# Shaping a minibinder for a Kineococcus GrpB protein

Our target is a GrpB family protein from Kineococcus, possibly just one domain of it: MTLGLGDGEVELVPHSAAWATAGRIEGDRLRVALRRWTRRVEHVGSTSVPGLPAKPVIDLCVGVAELRAADEMVEVMASLGYDYPGDVGIPDDRVFGREPGWRTHLVHVVVEGGPAWRAYLGFRDALRSDAVLRDEYAALKHRLALDHVGDRFAYTQRKSEFVARALSGGASPDSAP

We begin with this minibinder of 63 residues: MKKLTDEERDRVIEIIKRLYNEYADKNDFKKVFKLTLKEARKINPDISPSAVEFLMYQMFFHF

Here is the predicted structure of the unmutated complex.
């Protein structure tokens, strides 16, 4: 199971019931290890939404009081198999990855209750509760994975627009072409 | 701790965009990653592979 960087294809697979268990196991492991900084670790991303095809990479969201906590976690996270490039300018999100070269898990350290926290949990919850929205998102992801002639950067922007509309409470985002 | 300045990050993002467009074969993110890392290290020799990886993830695969 890998993050798809550098292989040239989006490897969407059918949803696996095992992903909920994998998310719970790693979430519990992180909750114990990081309890100096957080009591909230949430399985997020497409692997947290039953029925949704996804890349087989577990995303975990760790809520902290302030982002500098990520710098304090580095040695603990390394003992759990995670590497961290430091603050590389991704807004509101400090990212750790497990298994360099073949990512199995990504951990997003964000301010609990802040904008990234609300986006991760809000989008997950919207997809969990709205089958029409979930199906539209799955269709969008499949088109992005199969686009051999289109501008993939433009399709990635469509994904961001979809997320923004879902978070604002839009019930029926426009279909992607 | 900040490992890239905002200027360095923006330059790396522009490298990613340019190389993606230049190698617009739909299946060559691995080549874009490899070439981006090589060019980014001319800007900041200490940039890690995971820094480039996660910037690309944010651009193409986030959510």
């Amino acid at each position: 199971m890998t993050l798809g960087l550098g292989d040239g294809e989006v490897e969407l697979v059918p949803h696996s019931a095992a992903w909920a268990t994998a998310g719970r196991i790693e979430g519990d492991r992180l909750r114990v290890a990081l309890r100096r900084w957080t009591r909230r670790v949430e399985h997020v991303g497409s692997t947290s939404v039953p029925g949704l095809p996804a890349k087989p990479v577990i995303d975990l969201c760790v809520g902290v009081a302030e982002l500098r906590a990520a710098d304090e976690m580095v040695e603990v996270m390394a003992s759990l198999g995670y590497d961290y490039p430091g603050d590389v300018g991704i807004p509101d999100d400090r990212v750790f990855g497990r298994e360099p070269g073949w990512r199995t898990h990504l951990v997003h350290v964000v301010v609990e209750g802040g904008p990234a926290w609300r986006a991760y949990l809000g989008f997950r919850d919207a997809l969990r509760s709205d089958a029409v929205l979930r199906d539209e998102y799955a269709a969008l992801k499949h088109r992005l994975a199969l686009d051999h002639v289109g501008d993939r950067f433009a399709y990635t922007q469509r994904k961001s627009e979809f997320v923004a509309r879902a978070l604002s409470g839009g019930a029926s985002p426009d279909s992607a072409p | 701790m900040k490992k890239l300045t905002d200027e360095e990050r923006d330059r790396v993002i522009e490298i990613i965009k340019r190389l993606y467009n230049e190698y617009a074969d739909k299946n060559d993110f691995k080549k874009v990653f490899k070439l981006t890392l090589k060019e980014a290290r001319k800007i900041n020799p200490d940039i890690s592979p995971s820094a480039v990886e996660f910037l690309m993830y944010q651009m193409f695969f986030h959510f």

Let us walk across the site. The binder's N-terminal loop lies along the target loop from P85 to I90. Its third helix presents F54 to target P85, V95, F96, G97, R103 and L106, while its first helix meets target R152 and F153. At the far end, binder F63 settles among target A119, Y120, F123 and V163.

Every structure and binding effect here is computed, not measured. Each step modifies the incumbent, the best design so far, and is compared with it.

## R9F and S50F

Binder R9, in the first helix, hydrogen-bonds to the backbone of target G89. Binder S50, in the third, rests against target P85. Replacing both with phenylalanine is likely a major setback. The model cannot place the binder reliably, so we have no new contacts to read and cannot divide the blame.

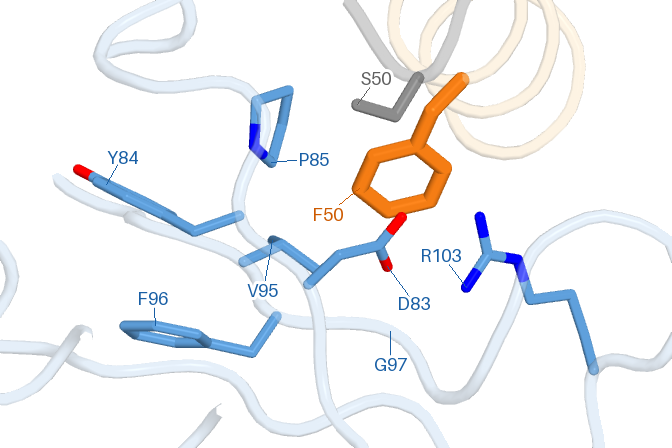
S50F near target D83, P85 and R103, with the old side chain gray, the new one orange and target residues blue. Only one of the repeated predictions is pictured each time, with dashes for its possible hydrogen bonds; the text goes by what most predictions agree on, which may be fewer bonds.

## F29Y and S50F

Now S50F, beside target P85, accompanies a substitution at binder F29, which touches target G8 from the second helix. For this variant, predicted binding deteriorates sharply, and again the pose is uncertain. Suspicion falls on the shared S50F, since a bulky ring may not fit where serine does.

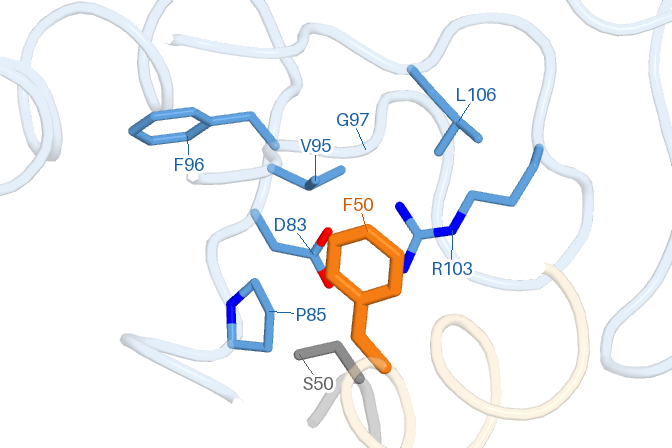
S50F with target P85, F96 and R103.

## K2L

Binder K2, in the N-terminal loop, leans on target D87. Where K2L is made, predicted affinity climbs, and we have a new incumbent.

The backbone of binder L2 now hydrogen-bonds to that of target D87, while binder K3 trades its own backbone bond for packing against D87. Binder M1 loses its bond to target D71 and reaches V74. Leucine seems to help by resettling the loop rather than through contacts of its own side chain.

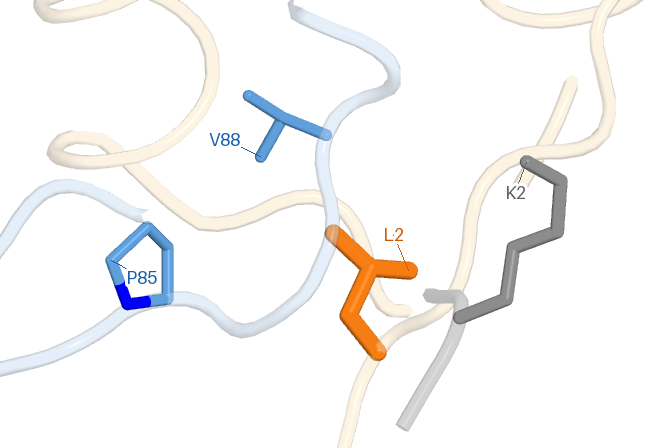
K2L near target P85 and V88, with the old binder laid onto the new pose.

## E53M

Binder E53, on the third helix, forms a salt bridge with target R103. Carrying E53M, the design is probably a far weaker binder than the incumbent. Methionine finds no lasting partner, and binder F63 loses touch with target A119. This lone substitution suggests that the negative charge facing the arginine matters.

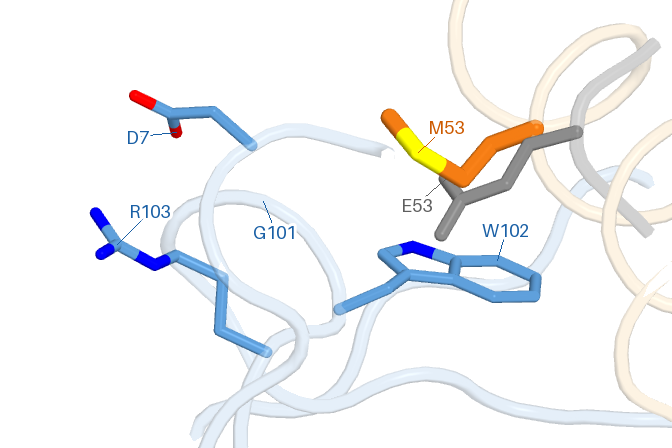
E53M with target W102 and R103.

## R9F and H62R

Binder R9 bonds to target G89, and binder H62, next to the C-terminus, contacts and hydrogen-bonds to target Y120. Together, R9F and H62R are likely a wash, so neither is kept.

Binder F9 still touches G89, without the bond. Binder R62 retains Y120, forms a salt bridge with target D93 and bonds through its backbone to target K159. Gains and losses may cancel. Notice that R9F need not disrupt the pose, which points further toward S50F in the first step.

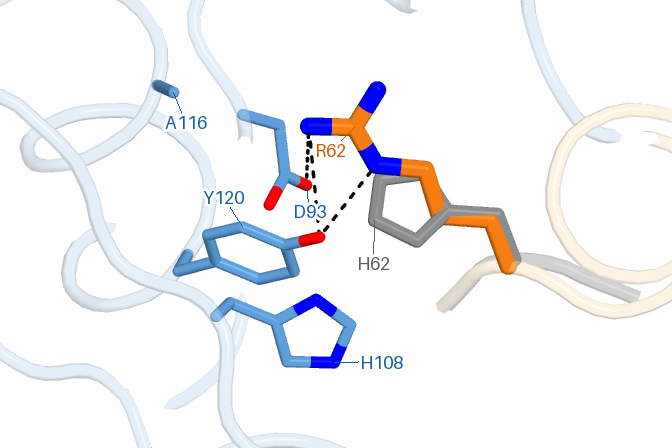
H62R with target D93 and Y120.

## K26P

Binder K26, in the loop after the first helix, has no stable target contact in the incumbent. For the K26P variant, binding probably persists unchanged. Proline only grazes target R152, apparently too little to matter, and we keep lysine.

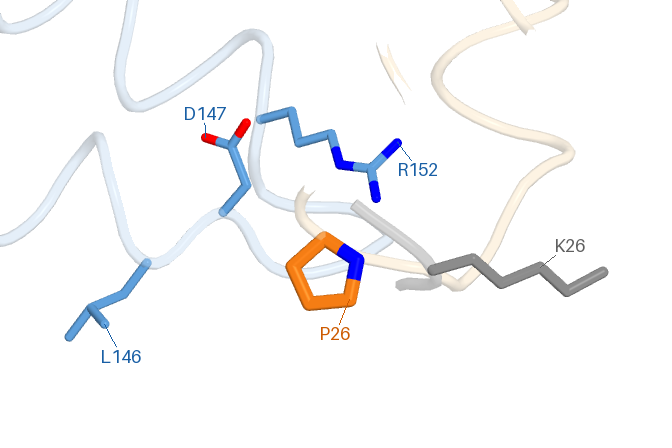
K26P near target D147 and R152, with the old binder laid onto the new pose.

## D46E and S50F

Binder D46 is a loop residue with no regular target partner. In the incumbent, binder S50 touches target P85 and hydrogen-bonds to D83. Where both substitutions are made, predicted affinity drops steeply.

Binder E46 remains unengaged. Binder F50 loses the hydrogen bond and presses against target D83, Y84, P85, F96, G97 and R103. Meanwhile binder F54 gives up P85 and F96, reaching target V88, and binder E53 loses its packing against R103. The ring seems to crowd out its neighbors. S50F is never tested alone, but all three designs containing it fare badly.

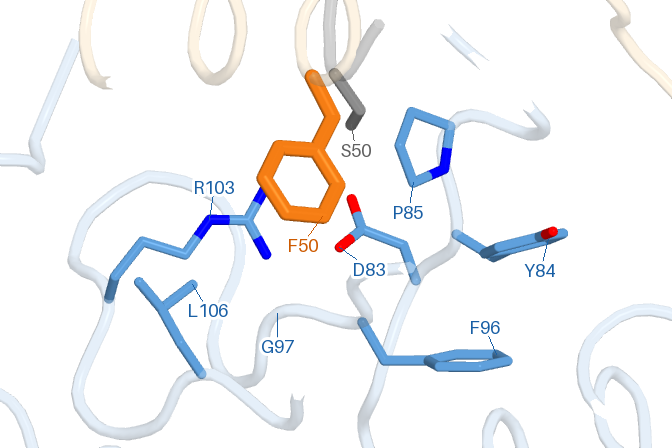
S50F with target D83, Y84, P85, F96 and R103.

## K30L

Binder K30, on the second helix, just brushes target G8. Carrying K30L, the design probably binds no differently from the incumbent. Leucine makes no persistent contact, suggesting a peripheral position, and is not kept.

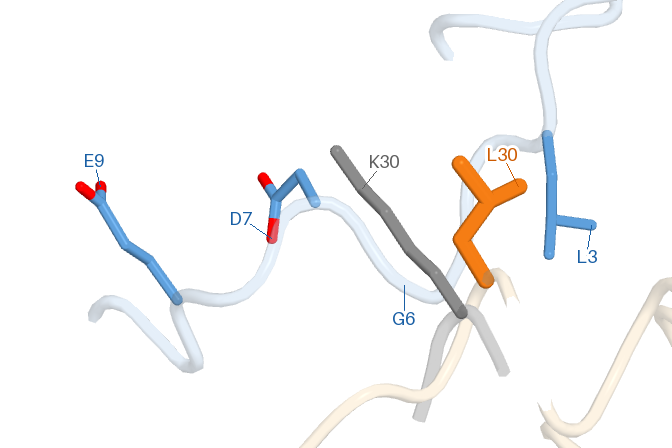
K30L near target D7 and E9.

## K3Y and F63Y

Binder K3 forms a salt bridge with target D87. Binder F63 fills its pocket at target A119, Y120, F123 and V163, with backbone bonds to Y137 and K159. The double substitution is likely neutral, and the incumbent stays.

Binder Y3 still touches D87 but exchanges the salt bridge for a hydrogen bond to target D71, and binder L2 gains a backbone bond to target P85. Binder Y63 loses A119 and the K159 bond. These small trades may balance.

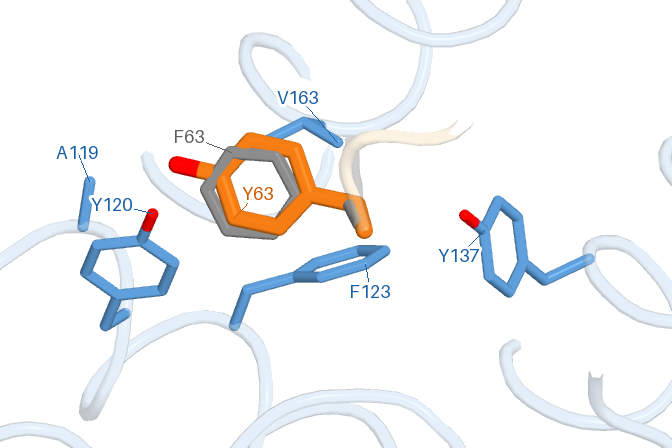
F63Y with target A119, Y120, F123 and V163.

## F29Y

Binder F29 lies against target G8 and V10. For F29Y alone, binding probably holds steady. Tyrosine preserves both contacts, and binder F61 gains a backbone bond to target K55. The hydroxyl seems harmless, further implicating S50F in the second step, but we keep phenylalanine.

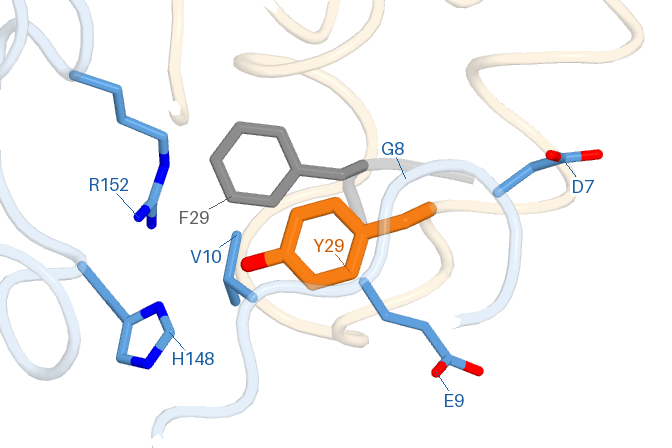
F29Y with target G8 and V10.

## F29V and K30R

Here we shrink binder F29, which covers target G8 and V10, and alter K30, which skims G8. With both substitutions, predicted affinity is preserved, and we pass them over. Binder V29 retains only G8, R30 lightly meets target D7 and E9, and F33 picks up D7. This edge appears forgiving.

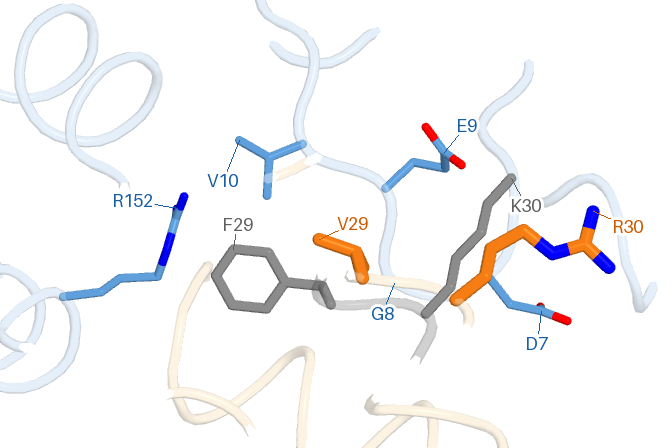
F29V and K30R with target D7, G8, E9 and V10.

## M1I

Binder M1 nestles against target V74 and Y84. Carrying M1I, the design is probably a match for the incumbent, which stays. Isoleucine contacts target D71 instead, and binder F61 loses its packing against target K55. The terminus seems able to rest in more than one place.

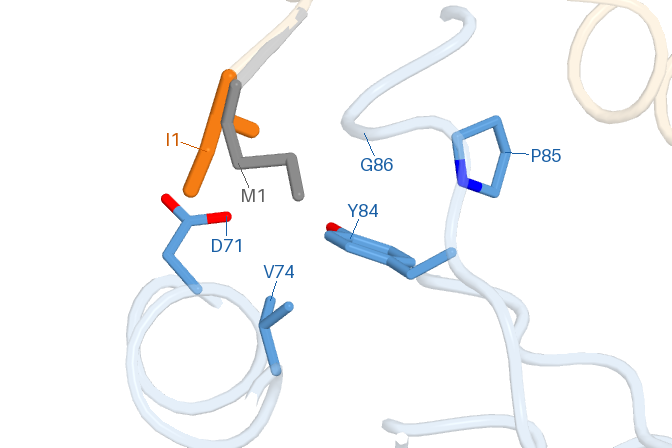
M1I with target D71, V74 and Y84.

## L2Q and L4F

Binder L2 and L4 both make backbone hydrogen bonds with target D87, and L4 also contacts target V88. Substituting the two is likely a severe setback.

Both bonds disappear. Binder Q2 merely grazes target P85 and G86, although F4 keeps V88. Binder K3 loses its packing against D87, and R9 its bond to target G89. The segment appears to loosen, but we cannot say which substitution is responsible.

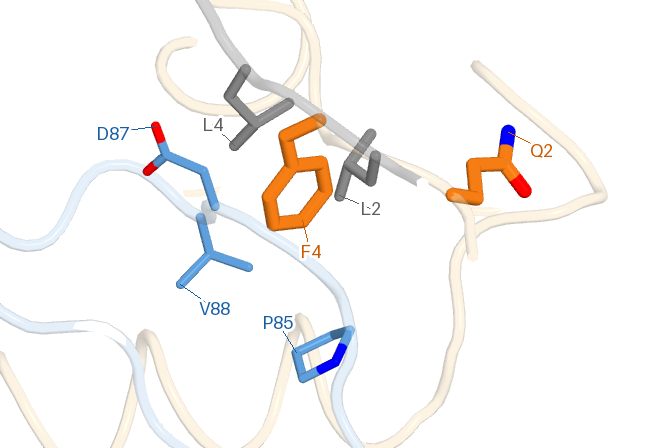
L2Q and L4F with target P85, D87 and V88.

## L2Y and N27I

Binder L2 supplies that backbone bond to target D87, while binder N27, in a loop, has no settled contact. For this pair, predicted binding worsens greatly.

Binder Y2 loses the bond and only skims target P85 and G86. Binder I27 brushes target E9, and K30 gains target D7. Neither substitution is isolated, but two replacements of L2 now coincide with the same lost bond, suggesting that leucine favors the backbone geometry it needs.

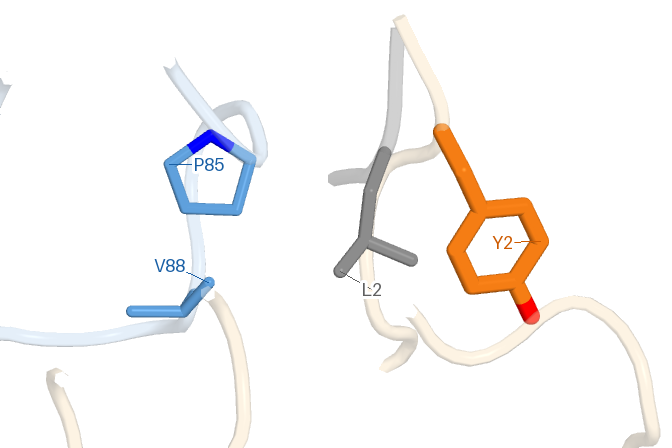
L2Y near target P85 and V88.

## Y57F and F63Y

Binder Y57, on the third helix, touches target L106, and binder F63 occupies the pocket around target Y120. Where both are substituted, predicted affinity stays level, so neither is retained. Binder F57 keeps L106, and Y63 again gives up target A119 and the K159 bond. Either ring appears acceptable at both positions.

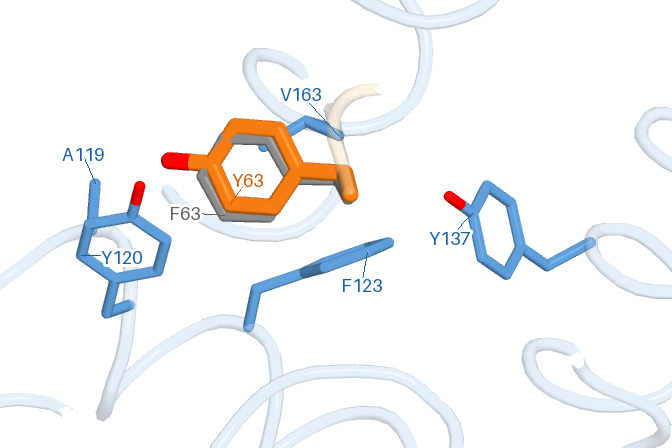
F63Y with target A119, Y120, F123 and Y137.

## Q58Y and H62R

Binder Q58, on the third helix, contacts target I90, and binder H62 hydrogen-bonds to target Y120. Carrying Q58Y and H62R, the design is probably a stronger binder, and it becomes the incumbent.

Binder Y58 spans target I90 and P91, a nonpolar patch that plausibly suits a flat ring. Binder R62 lies against Y120 without the hydrogen bond, and its backbone bonds to target K159. The earlier salt bridge to target D93 is absent. Tyrosine is a tempting explanation, but neither substitution is tested alone.

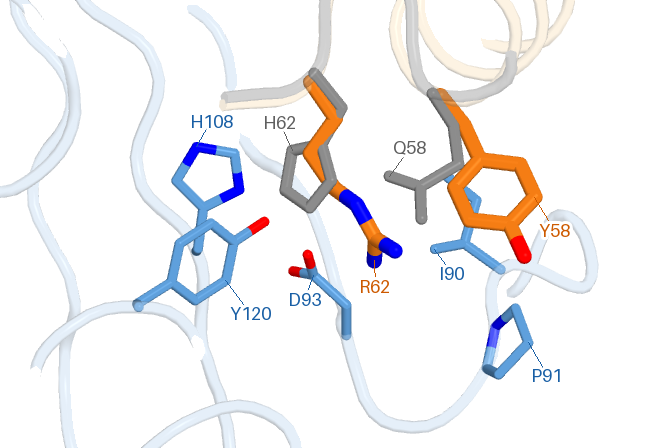
Q58Y and H62R with target I90, P91 and Y120.

## M59L

Binder M59, on the third helix, rests against target F153. M59L likely makes no real difference, and methionine stays. Leucine leaves F153 and grazes target T156, while binder S50 gains a hydrogen bond to target R103. Methionine's contact may be dispensable.

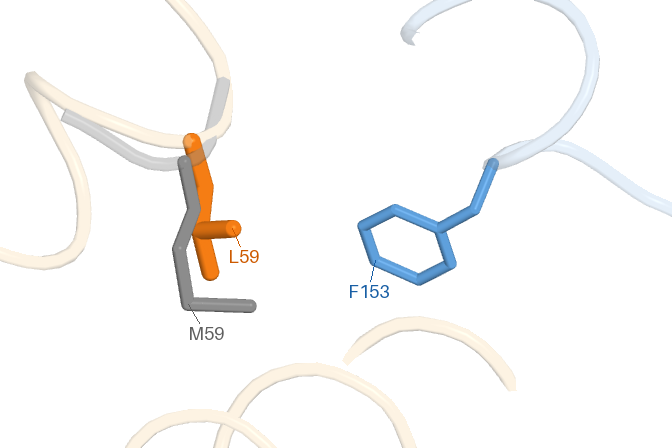
M59L beside target F153.

## F29H and F61D

Binder F29 contacts target G8 and V10, and binder F61, ending the third helix, contacts V10 and K55. For this variant, binding probably remains as it is, and the incumbent stands.

Binder H29 keeps both partners, while D61 forms a salt bridge with K55. Binder S50 and Y57 gain hydrogen bonds to target R103 and H108 respectively, and binder Y20 loses one to target R152. Charge pairing may compensate for the missing ring.

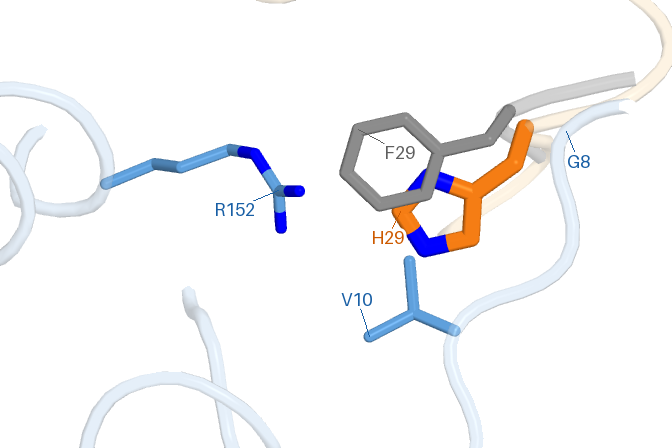
F29H with target G8 and V10.

## K26P

We revisit binder K26, still without a stable target partner, on the current incumbent. Where K26P is made, predicted affinity is again maintained. Proline now sits against target H148, evidently to little effect, and is not adopted.

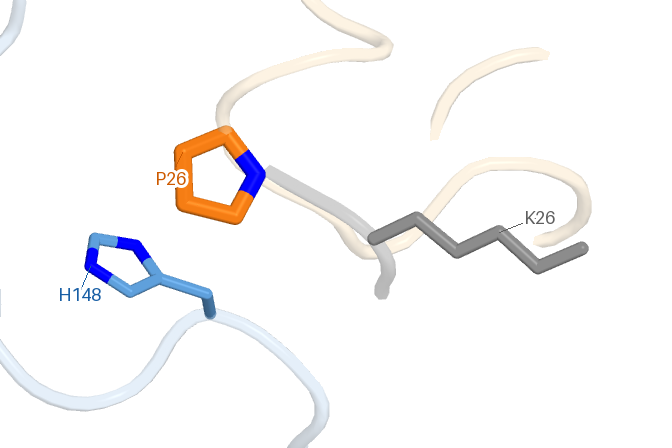
K26P beside target H148, with the old binder laid onto the new pose.

## What this target wants

The best design carries K2L, Q58Y and H62R. Its interface is modelled confidently, and it is predicted to bind far better than our starting point: MLKLTDEERDRVIEIIKRLYNEYADKNDFKKVFKLTLKEARKINPDISPSAVEFLMYYMFFRF

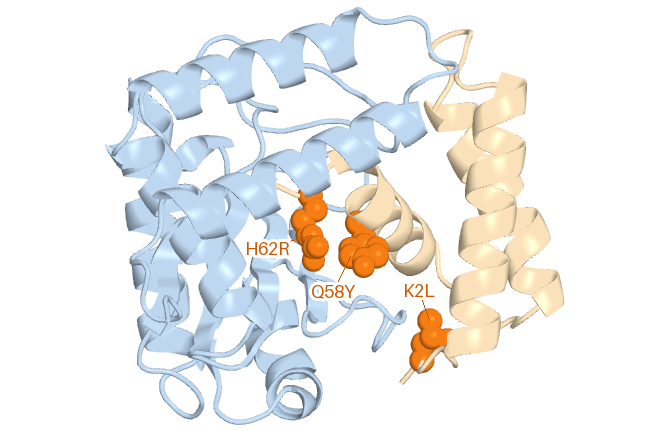
The final complex, with the target pale blue, the binder pale orange and side chains that differ from the start as orange spheres.

The predictions favor an N-terminal segment whose backbone pairs with target D87, with leucine at binder positions 2 and 4. On the third helix, they favor a small serine at 50 beside target D83 and P85, and glutamate at 53 facing target R103. Binder F54 and the terminal aromatic at 63 fill nonpolar pockets, and binder Y20 and F60 meet target R152 and F153, although no step removes these rings. Tyrosine at binder position 58, over target I90 and P91, is favored together with arginine at 62, against target Y120.

Binder positions 1, 26, 29, 30, 59 and 61 appear tolerant but offer no predicted gain. The predictions argue against a bulky ring at 50, loss of the charge at 53, and substitutions that undo the backbone pairing with target D87.